# Side-chain swaps in a minibinder against a DUF2288 domain

The target, a DUF2288 domain-containing protein from Gammaproteobacteria: MTIDNDDTLSIHDKINRETARIPWAELATHFAAGHLITVSSELDLIDVAQALAKDNTAHFQAWIGSGQVMSTSDSQAIEWQADNKELWAVVIKPWILVQPVK

The starting design, a helical minibinder of 90 residues: SIREKIRRIRRLMGEPSRERFRRILDIFFEILEELVEEYIEDEEEKREVRRDFLGKLMKFQEMIQNPEVSDEEINRAIREMIEEIEELMQ

Predicted starting complex, target first:
Amino acid sequence: MTIDNDDTLSIHDKINRETARIPWAELATHFAAGHLITVSSELDLIDVAQALAKDNTAHFQAWIGSGQVMSTSDSQAIEWQADNKELWAVVIKPWILVQPVK
Amino acid sequence: SIREKIRRIRRLMGEPSRERFRRILDIFFEILEELVEEYIEDEEEKREVRRDFLGKLMKFQEMIQNPEVSDEEINRAIREMIEEIEELMQ
């Protein structure tokens, strides 16, 4: 018996393998281009990336409406640049989803 | 239909409450799904349009949340998004 009826392990594992730990200095150009999306610490970055990769608009409607997923703000960029903050990053073209490393 | 939803958006634009913009955001999400399913056949193009529009909707949400952004600025963004939708329906 399989217990993966709610599970997209192959996509999730693929995205997890492609998630990178990147200092802000390497993301600053992408922020300037408007391609960074901040994912709230309340959410699992891989789950959000999976929903985007699977084009699951319904989850994004809820997350965007609540502010849990949004374009990376100028204030976040200022904060992260000050310490060259390390961020978890995953690319779902044309976007880079980011979440600060604790 | 998408045209019926655009008429709902235009009606909501005339209402006085700033809260109308959140309802308009929800309608844009409904339109996105109908647009890609009814007017775009290529699966890669569907993904591109979805992802591009999600970015626009994130920026729209930011405008709604920012009290320094005027209703007229928001209305302009709505009209621009409607024009883009209508262009894709061709």

The site centred on the target's helical residues T57, F60, Q61 and I64. Strand residues I37, V69, M70 and S71 lay to one side, and the loop residue D55 and the stretch from I92 to W95 to the other. The binder approached with helices 2 and 3, placing F29, L54 and M58 on nonpolar surface and R47, R50 and R51 around the target's acidic D55.

All structures and changes in binding described here were computed, not measured in the laboratory. Each variant was made from, and compared with, the best design up to that point, called the reference. The starting design was the first reference.

## L32F

Predicted affinity fell with L32F. The binder's L32, in helix 2, had only grazed the target's T57, and phenylalanine made no lasting contact with the target. The larger ring thus added no interface and may have fitted less comfortably among the binder's own helices.

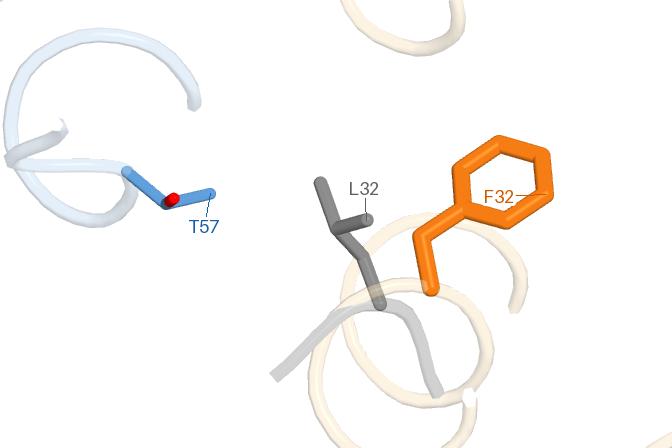
L32F near the target's T57, with the old side chain in gray, the new one in orange and target residues in blue. These views use one predicted model apiece and draw its polar contacts as dashes; the text follows the consensus of the predictions, so the two can differ.

## F29Q + E62D

This pair caused a large decrease in predicted affinity, and the complex could no longer be modelled reliably. The binder's F29 had lain against the target's F60, Q61 and I64, while E62 in helix 3 had touched the target's M70. Glutamine put a polar amide where an aromatic ring had covered nonpolar surface, and aspartate shortened the reach at position 62. Either swap could have contributed.

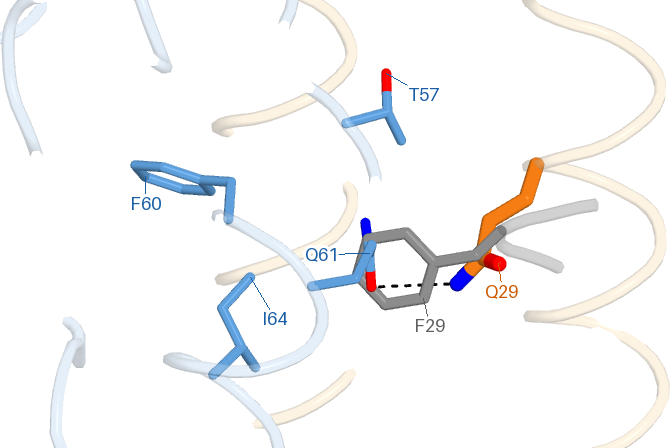
F29Q with the target's T57, F60, Q61 and I64.

## F29V

With F29V alone, predicted affinity fell sharply, and the binder found no convincing position on the target. Valine is nonpolar, so hydrophobicity by itself was evidently not enough. Its short, branched side chain probably could not span the target's F60, Q61 and I64 as the ring had.

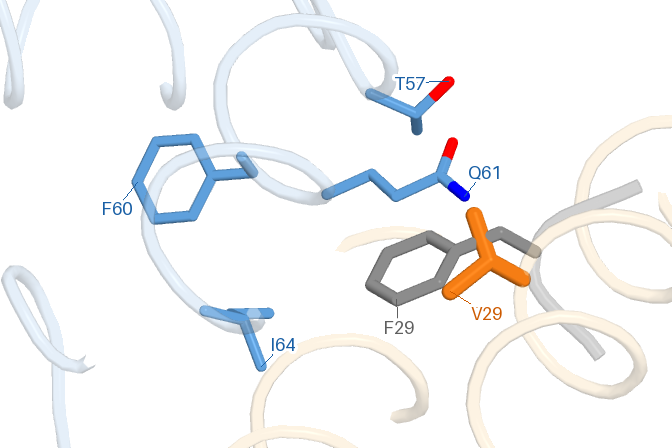
F29V beside the target's T57, F60, Q61 and I64.

## F29Y + E33A + M58F

Predicted affinity decreased greatly for this variant, whose binding mode was uncertain. Tyrosine added a hydroxyl to the binder's ring at 29, and alanine removed the carboxylate with which E33 had hydrogen-bonded to the target's T57. Phenylalanine replaced the flexible M58, which had nestled among the target's I37, I64 and M70. The loss could not be assigned to any one swap.

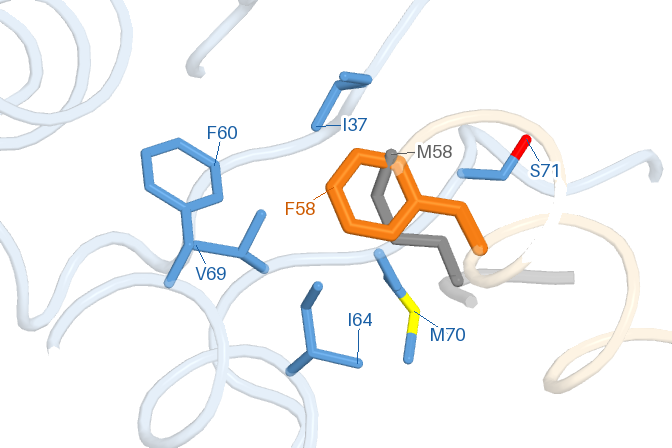
M58F among the target's I37, F60, I64, V69, M70 and S71.

## R51K + M58N

A steep fall in predicted affinity followed R51K + M58N, leaving no dependable model of the complex. The binder's R51, in helix 3, had formed a salt bridge with the target's D55, hydrogen-bonded to the backbone of K93 and rested on I92 and P94. Lysine keeps the charge but lacks the broad guanidinium group that lets arginine serve several partners at once. Asparagine at 58 was shorter and more polar than methionine, so both sides of the interface may have suffered.

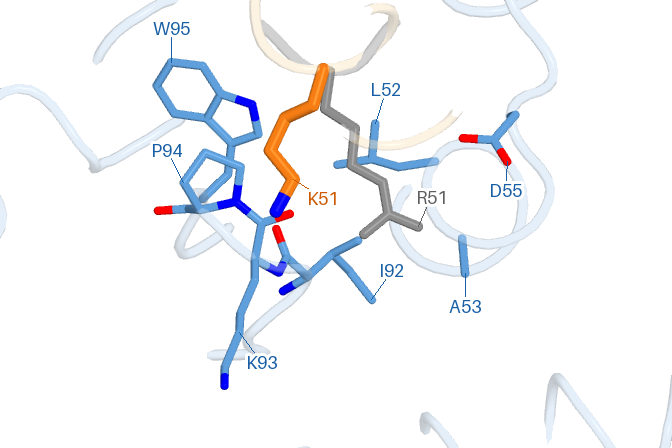
R51K, with the variant laid onto the earlier design's pose, near the target's D55, I92, K93, P94 and W95.

## E33D + M58Y

E33D + M58Y sent predicted affinity far down and left the binder's placement unresolved. Aspartate may have been too short to keep the binder's hydrogen bond from position 33 to the target's T57. Tyrosine brought a rigid ring and a hydroxyl to the nonpolar surface that M58 had occupied. Every variant lacking M58 had fared badly, although each carried another swap as well.

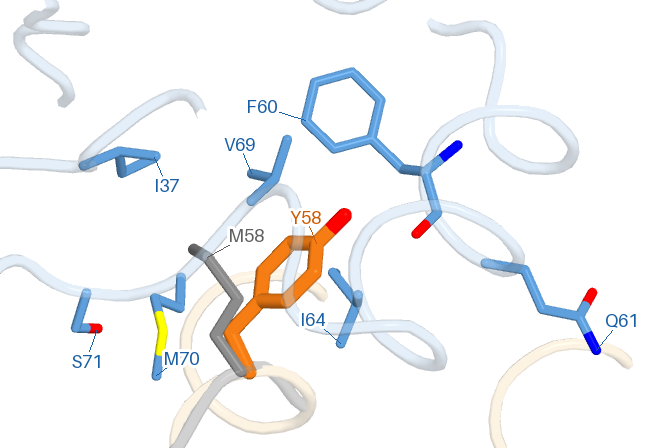
M58Y, with the variant laid onto the earlier design's pose, near the target's I37, F60, I64, V69 and M70.

## V36L

Predicted affinity rose with V36L, and this variant became the reference. Neither valine nor leucine at this helix 2 position held a contact with the target, but the interface shifted elsewhere. The binder's L25 settled against the target's I64, while M58 reached the target's V69 and formed a backbone-to-backbone hydrogen bond with S71. The bond from the binder's D26 to the target's Q61 disappeared. Leucine suits helices better than valine and may have adjusted how the binder's helices sat together.

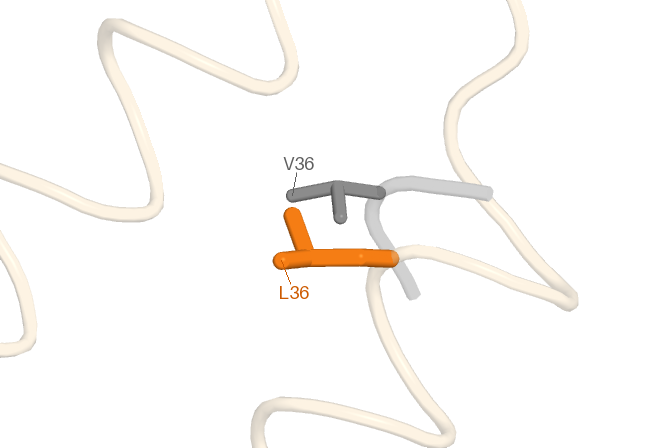
V36L, with no target residue close enough to be drawn.

## D26N + A77E

Adding D26N + A77E increased predicted affinity, and both swaps were carried into the new reference. The binder's residue 26 merely brushed the target's Q61 before and after losing its charge, and residue 77, in helix 4, had no persistent target contact in either form. The binder's K59 also stopped resting against the target's S71. These contacts did not explain the gain or reveal which swap produced it.

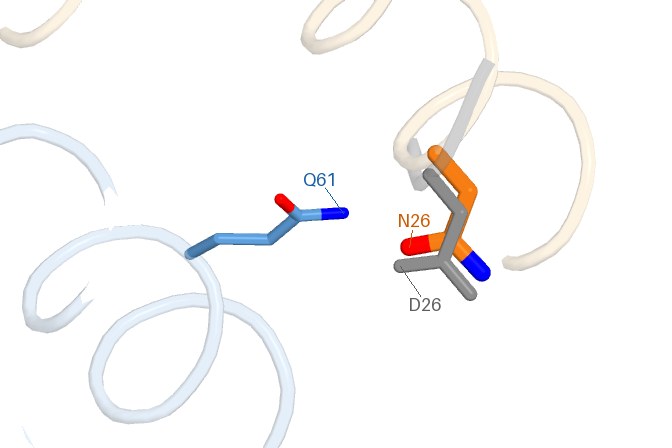
D26N next to the target's Q61.

## L25S

L25S lowered predicted affinity. The binder's leucine in helix 2 had covered part of the target's I64, and the small, polar serine lost that contact. A new contact between the binder's M58 and the target's F60 apparently did not compensate, which suggested that nonpolar cover at this edge was useful.

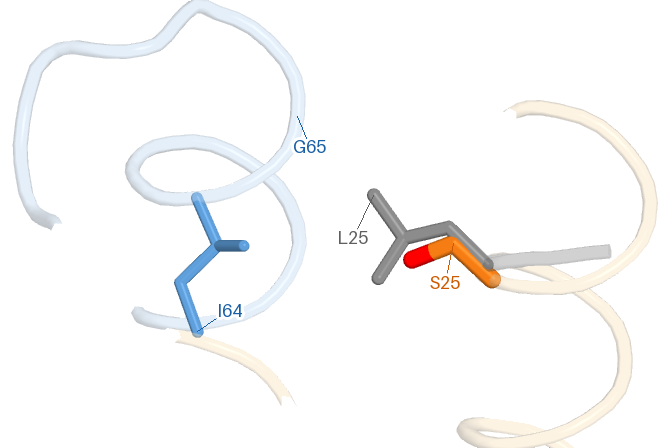
L25S beside the target's I64 and G65.

## F29Y

Predicted affinity fell a long way with F29Y, and no trustworthy bound arrangement emerged. The only addition was a hydroxyl on the binder's ring that had lain on the target's F60, Q61 and I64. There may have been no room for it, or no partner to repay its removal from water. Together with F29V, this pointed to a need for both the size and the nonpolar character of phenylalanine.

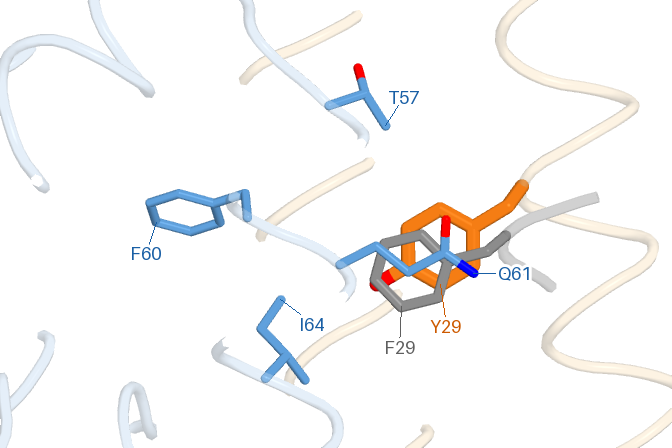
F29Y with the target's T57, F60, Q61 and I64.

## R51P + L54M + Q61L

These helix 3 swaps brought a large fall in predicted affinity, with the docking left in doubt. Proline removed the binder's R51 salt bridge to the target's D55 and its side-chain bonds to the backbone of A53 and K93. Proline also lacks a backbone NH and tends to distort helices. The other swaps altered the binder's L54, which had sat on the target's F60, and the binder's Q61, which had met the target's I64, G67 and M70. Proline was a plausible culprit but was not tested alone.

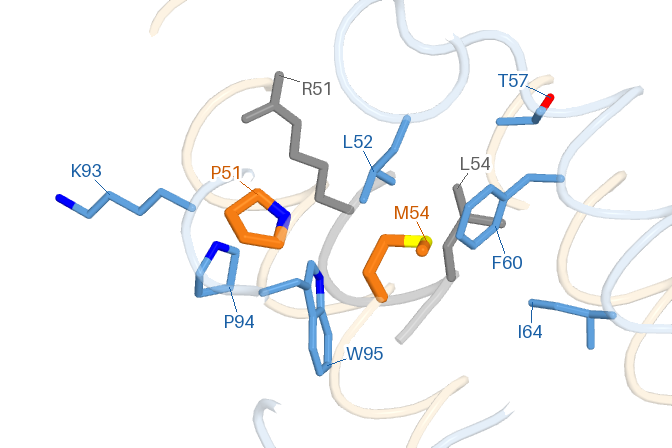
R51P and L54M near the target's L52, T57, F60, K93, P94 and W95.

## R22K + L57I + K59R

Predicted affinity decreased sharply with R22K + L57I + K59R, although all were conservative swaps. The binder's residue 22 still only skimmed the target's G65, and residue 59 kept its backbone hydrogen bond to the target's S71. Isoleucine at 57 pressed on the target's I64, which leucine had hardly reached, and the binder's Q61 gained a bond to that residue's backbone. Meanwhile the binder's L25 lost its hold on I64. The β-branched isoleucine may have disturbed the local packing, but the contacts did not account for so large a loss.

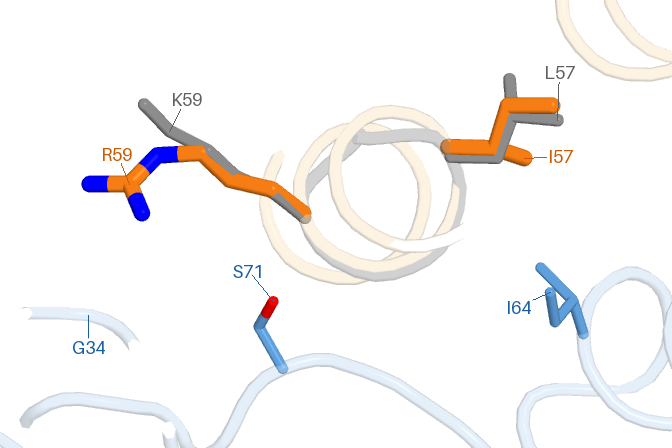
K59R and L57I with the target's G34, I64 and S71.

## D52M + I85V + E86R

Predicted affinity increased with D52M + I85V + E86R, making this variant the reference. The binder's residue 52, in helix 3, stayed at the fringe of the target's W95, and residues 85 and 86 in helix 4 formed no stable target contacts. Removing acidic side chains and adding an arginine made the binder more positive, which might suit a target with a net negative charge. The contacts themselves offered no explanation, and no single swap could be credited.

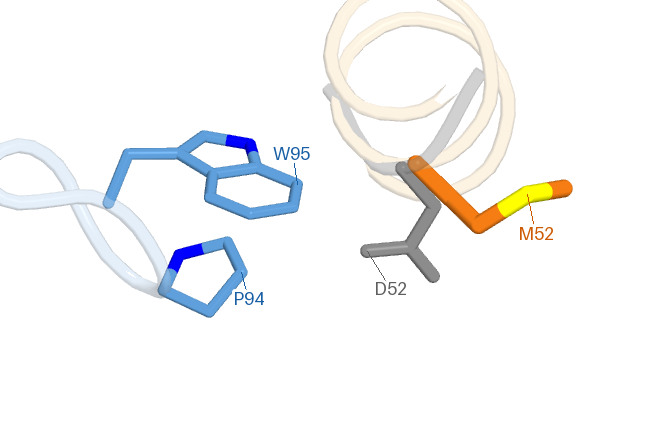
D52M near the target's P94 and W95.

## L25H + F29N + R50D

For this variant predicted affinity dropped steeply, and the model could not settle on a bound position. Polar side chains replaced the binder's L25 and F29, which had together covered the target's I64, with F29 also touching T57, F60 and Q61. In the reference, the binder's R50 had made a salt bridge to the target's D55 and a hydrogen bond to T57. Aspartate would instead set like charges side by side, so each swap had a plausible cost.

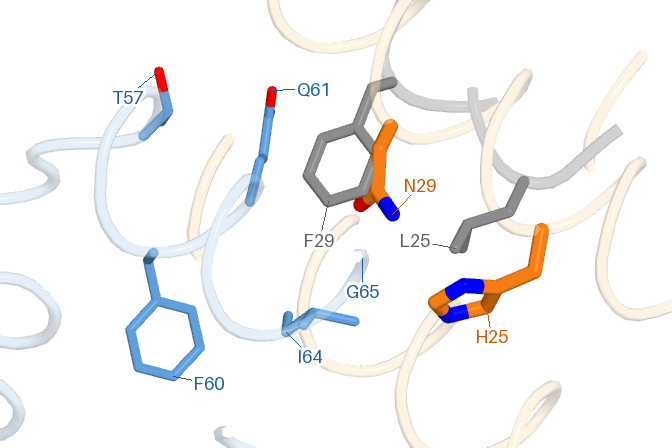
F29N and L25H with the target's T57, F60, Q61, I64 and G65.

## L54M

On its own, L54M decreased predicted affinity. Methionine still lay on the target's F60, but neighbouring contacts changed. The binder's R51 gained a hydrogen bond to the backbone of the target's L52, and the binder's M58 reached the target's W95. In exchange, the binder's R47 left the target's D55, and the backbone of R51 lost its bond to W95. The longer, more flexible side chain may have seated helix 3 less favorably.

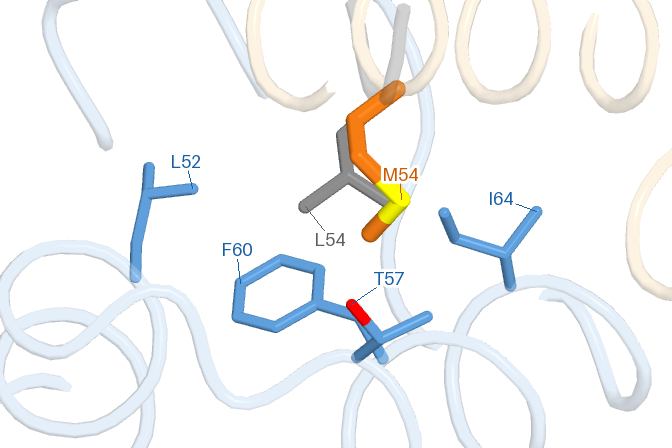
L54M among the target's L52, T57, F60 and I64.

## L54M + Q61Y

Predicted affinity fell heavily with L54M + Q61Y, and the complex could not be placed with any certainty. Because L54M alone had done less harm to the same reference, the added damage probably came from tyrosine, at least in this combination. The binder's Q61 had fitted against the target's I64, G67 and M70, where a bulky ring may have lacked room.

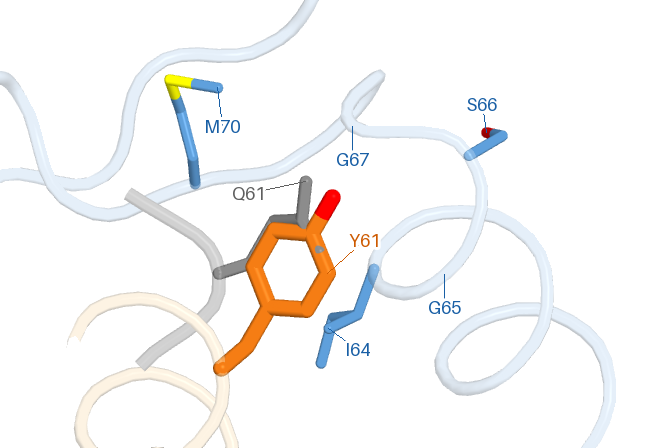
Q61Y beside the target's I64, G65, S66, G67 and M70.

## Q65Y

Q65Y led to a decrease in predicted affinity. At this helix 3 position in the binder, glutamine and tyrosine both touched the target's M70, so the ring gained no new partner. Farther along the helix, R47 lost its packing against the target's D55, perhaps through a small shift of the binder.

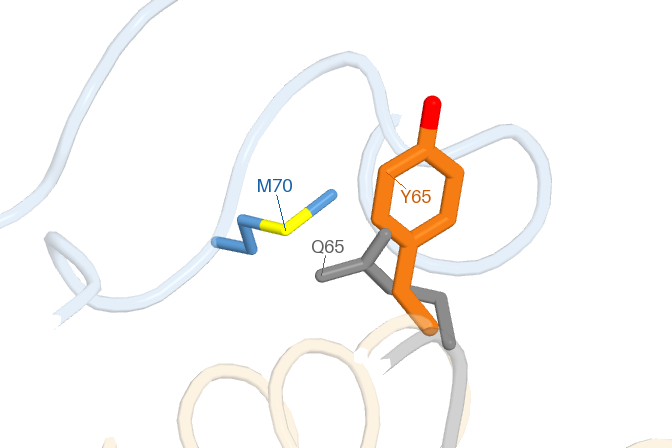
Q65Y next to the target's M70.

## The final design

The best design carried V36L + D26N + A77E + D52M + I85V + E86R: SIREKIRRIRRLMGEPSRERFRRILNIFFEILEELLEEYIEDEEEKREVRRMFLGKLMKFQEMIQNPEVSDEEINREIREMIEEVRELMQ

Its predicted affinity was far higher than that of the starting design, and its interface was modelled with confidence. None of the retained swaps made a steady contact with the target, so their benefit appeared to be indirect.

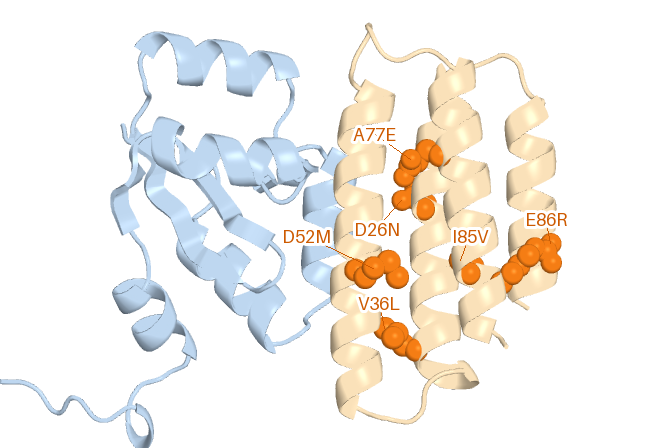
The whole final complex, with the target in pale blue, the binder in pale orange and the side chains that differ from the start as orange spheres.

## What the target wants from a binder

The predictions favored close nonpolar cover of the target's F60 and I64. The clearest requirement was phenylalanine at binder position 29, where neither valine nor tyrosine could substitute. Leucine was preferred to serine at 25 and to methionine at 54. The binder's M58 filled the space among the target's I37, I64, V69 and M70, and the backbone at binder positions 58 and 59 hydrogen-bonded to the target's S71.

Around the target's D55, the favored designs kept arginines at binder positions 47, 50 and 51, with R51 also bonding to the target's backbone. Near the target's M70 they kept the long, polar Q61, E62 and Q65. Support for R50, R51, M58, Q61 and E62 came from contacts and combined swaps, and R47 was never varied, so these preferences were less firmly established.

The predictions argued against polar groups on the nonpolar patch and against new aromatic rings at binder positions 32, 58, 61 and 65. Variants with an acid facing the target's D55 or a proline in helix 3 also fared badly. They favored preserving the main contacting side chains and making swaps around and behind them.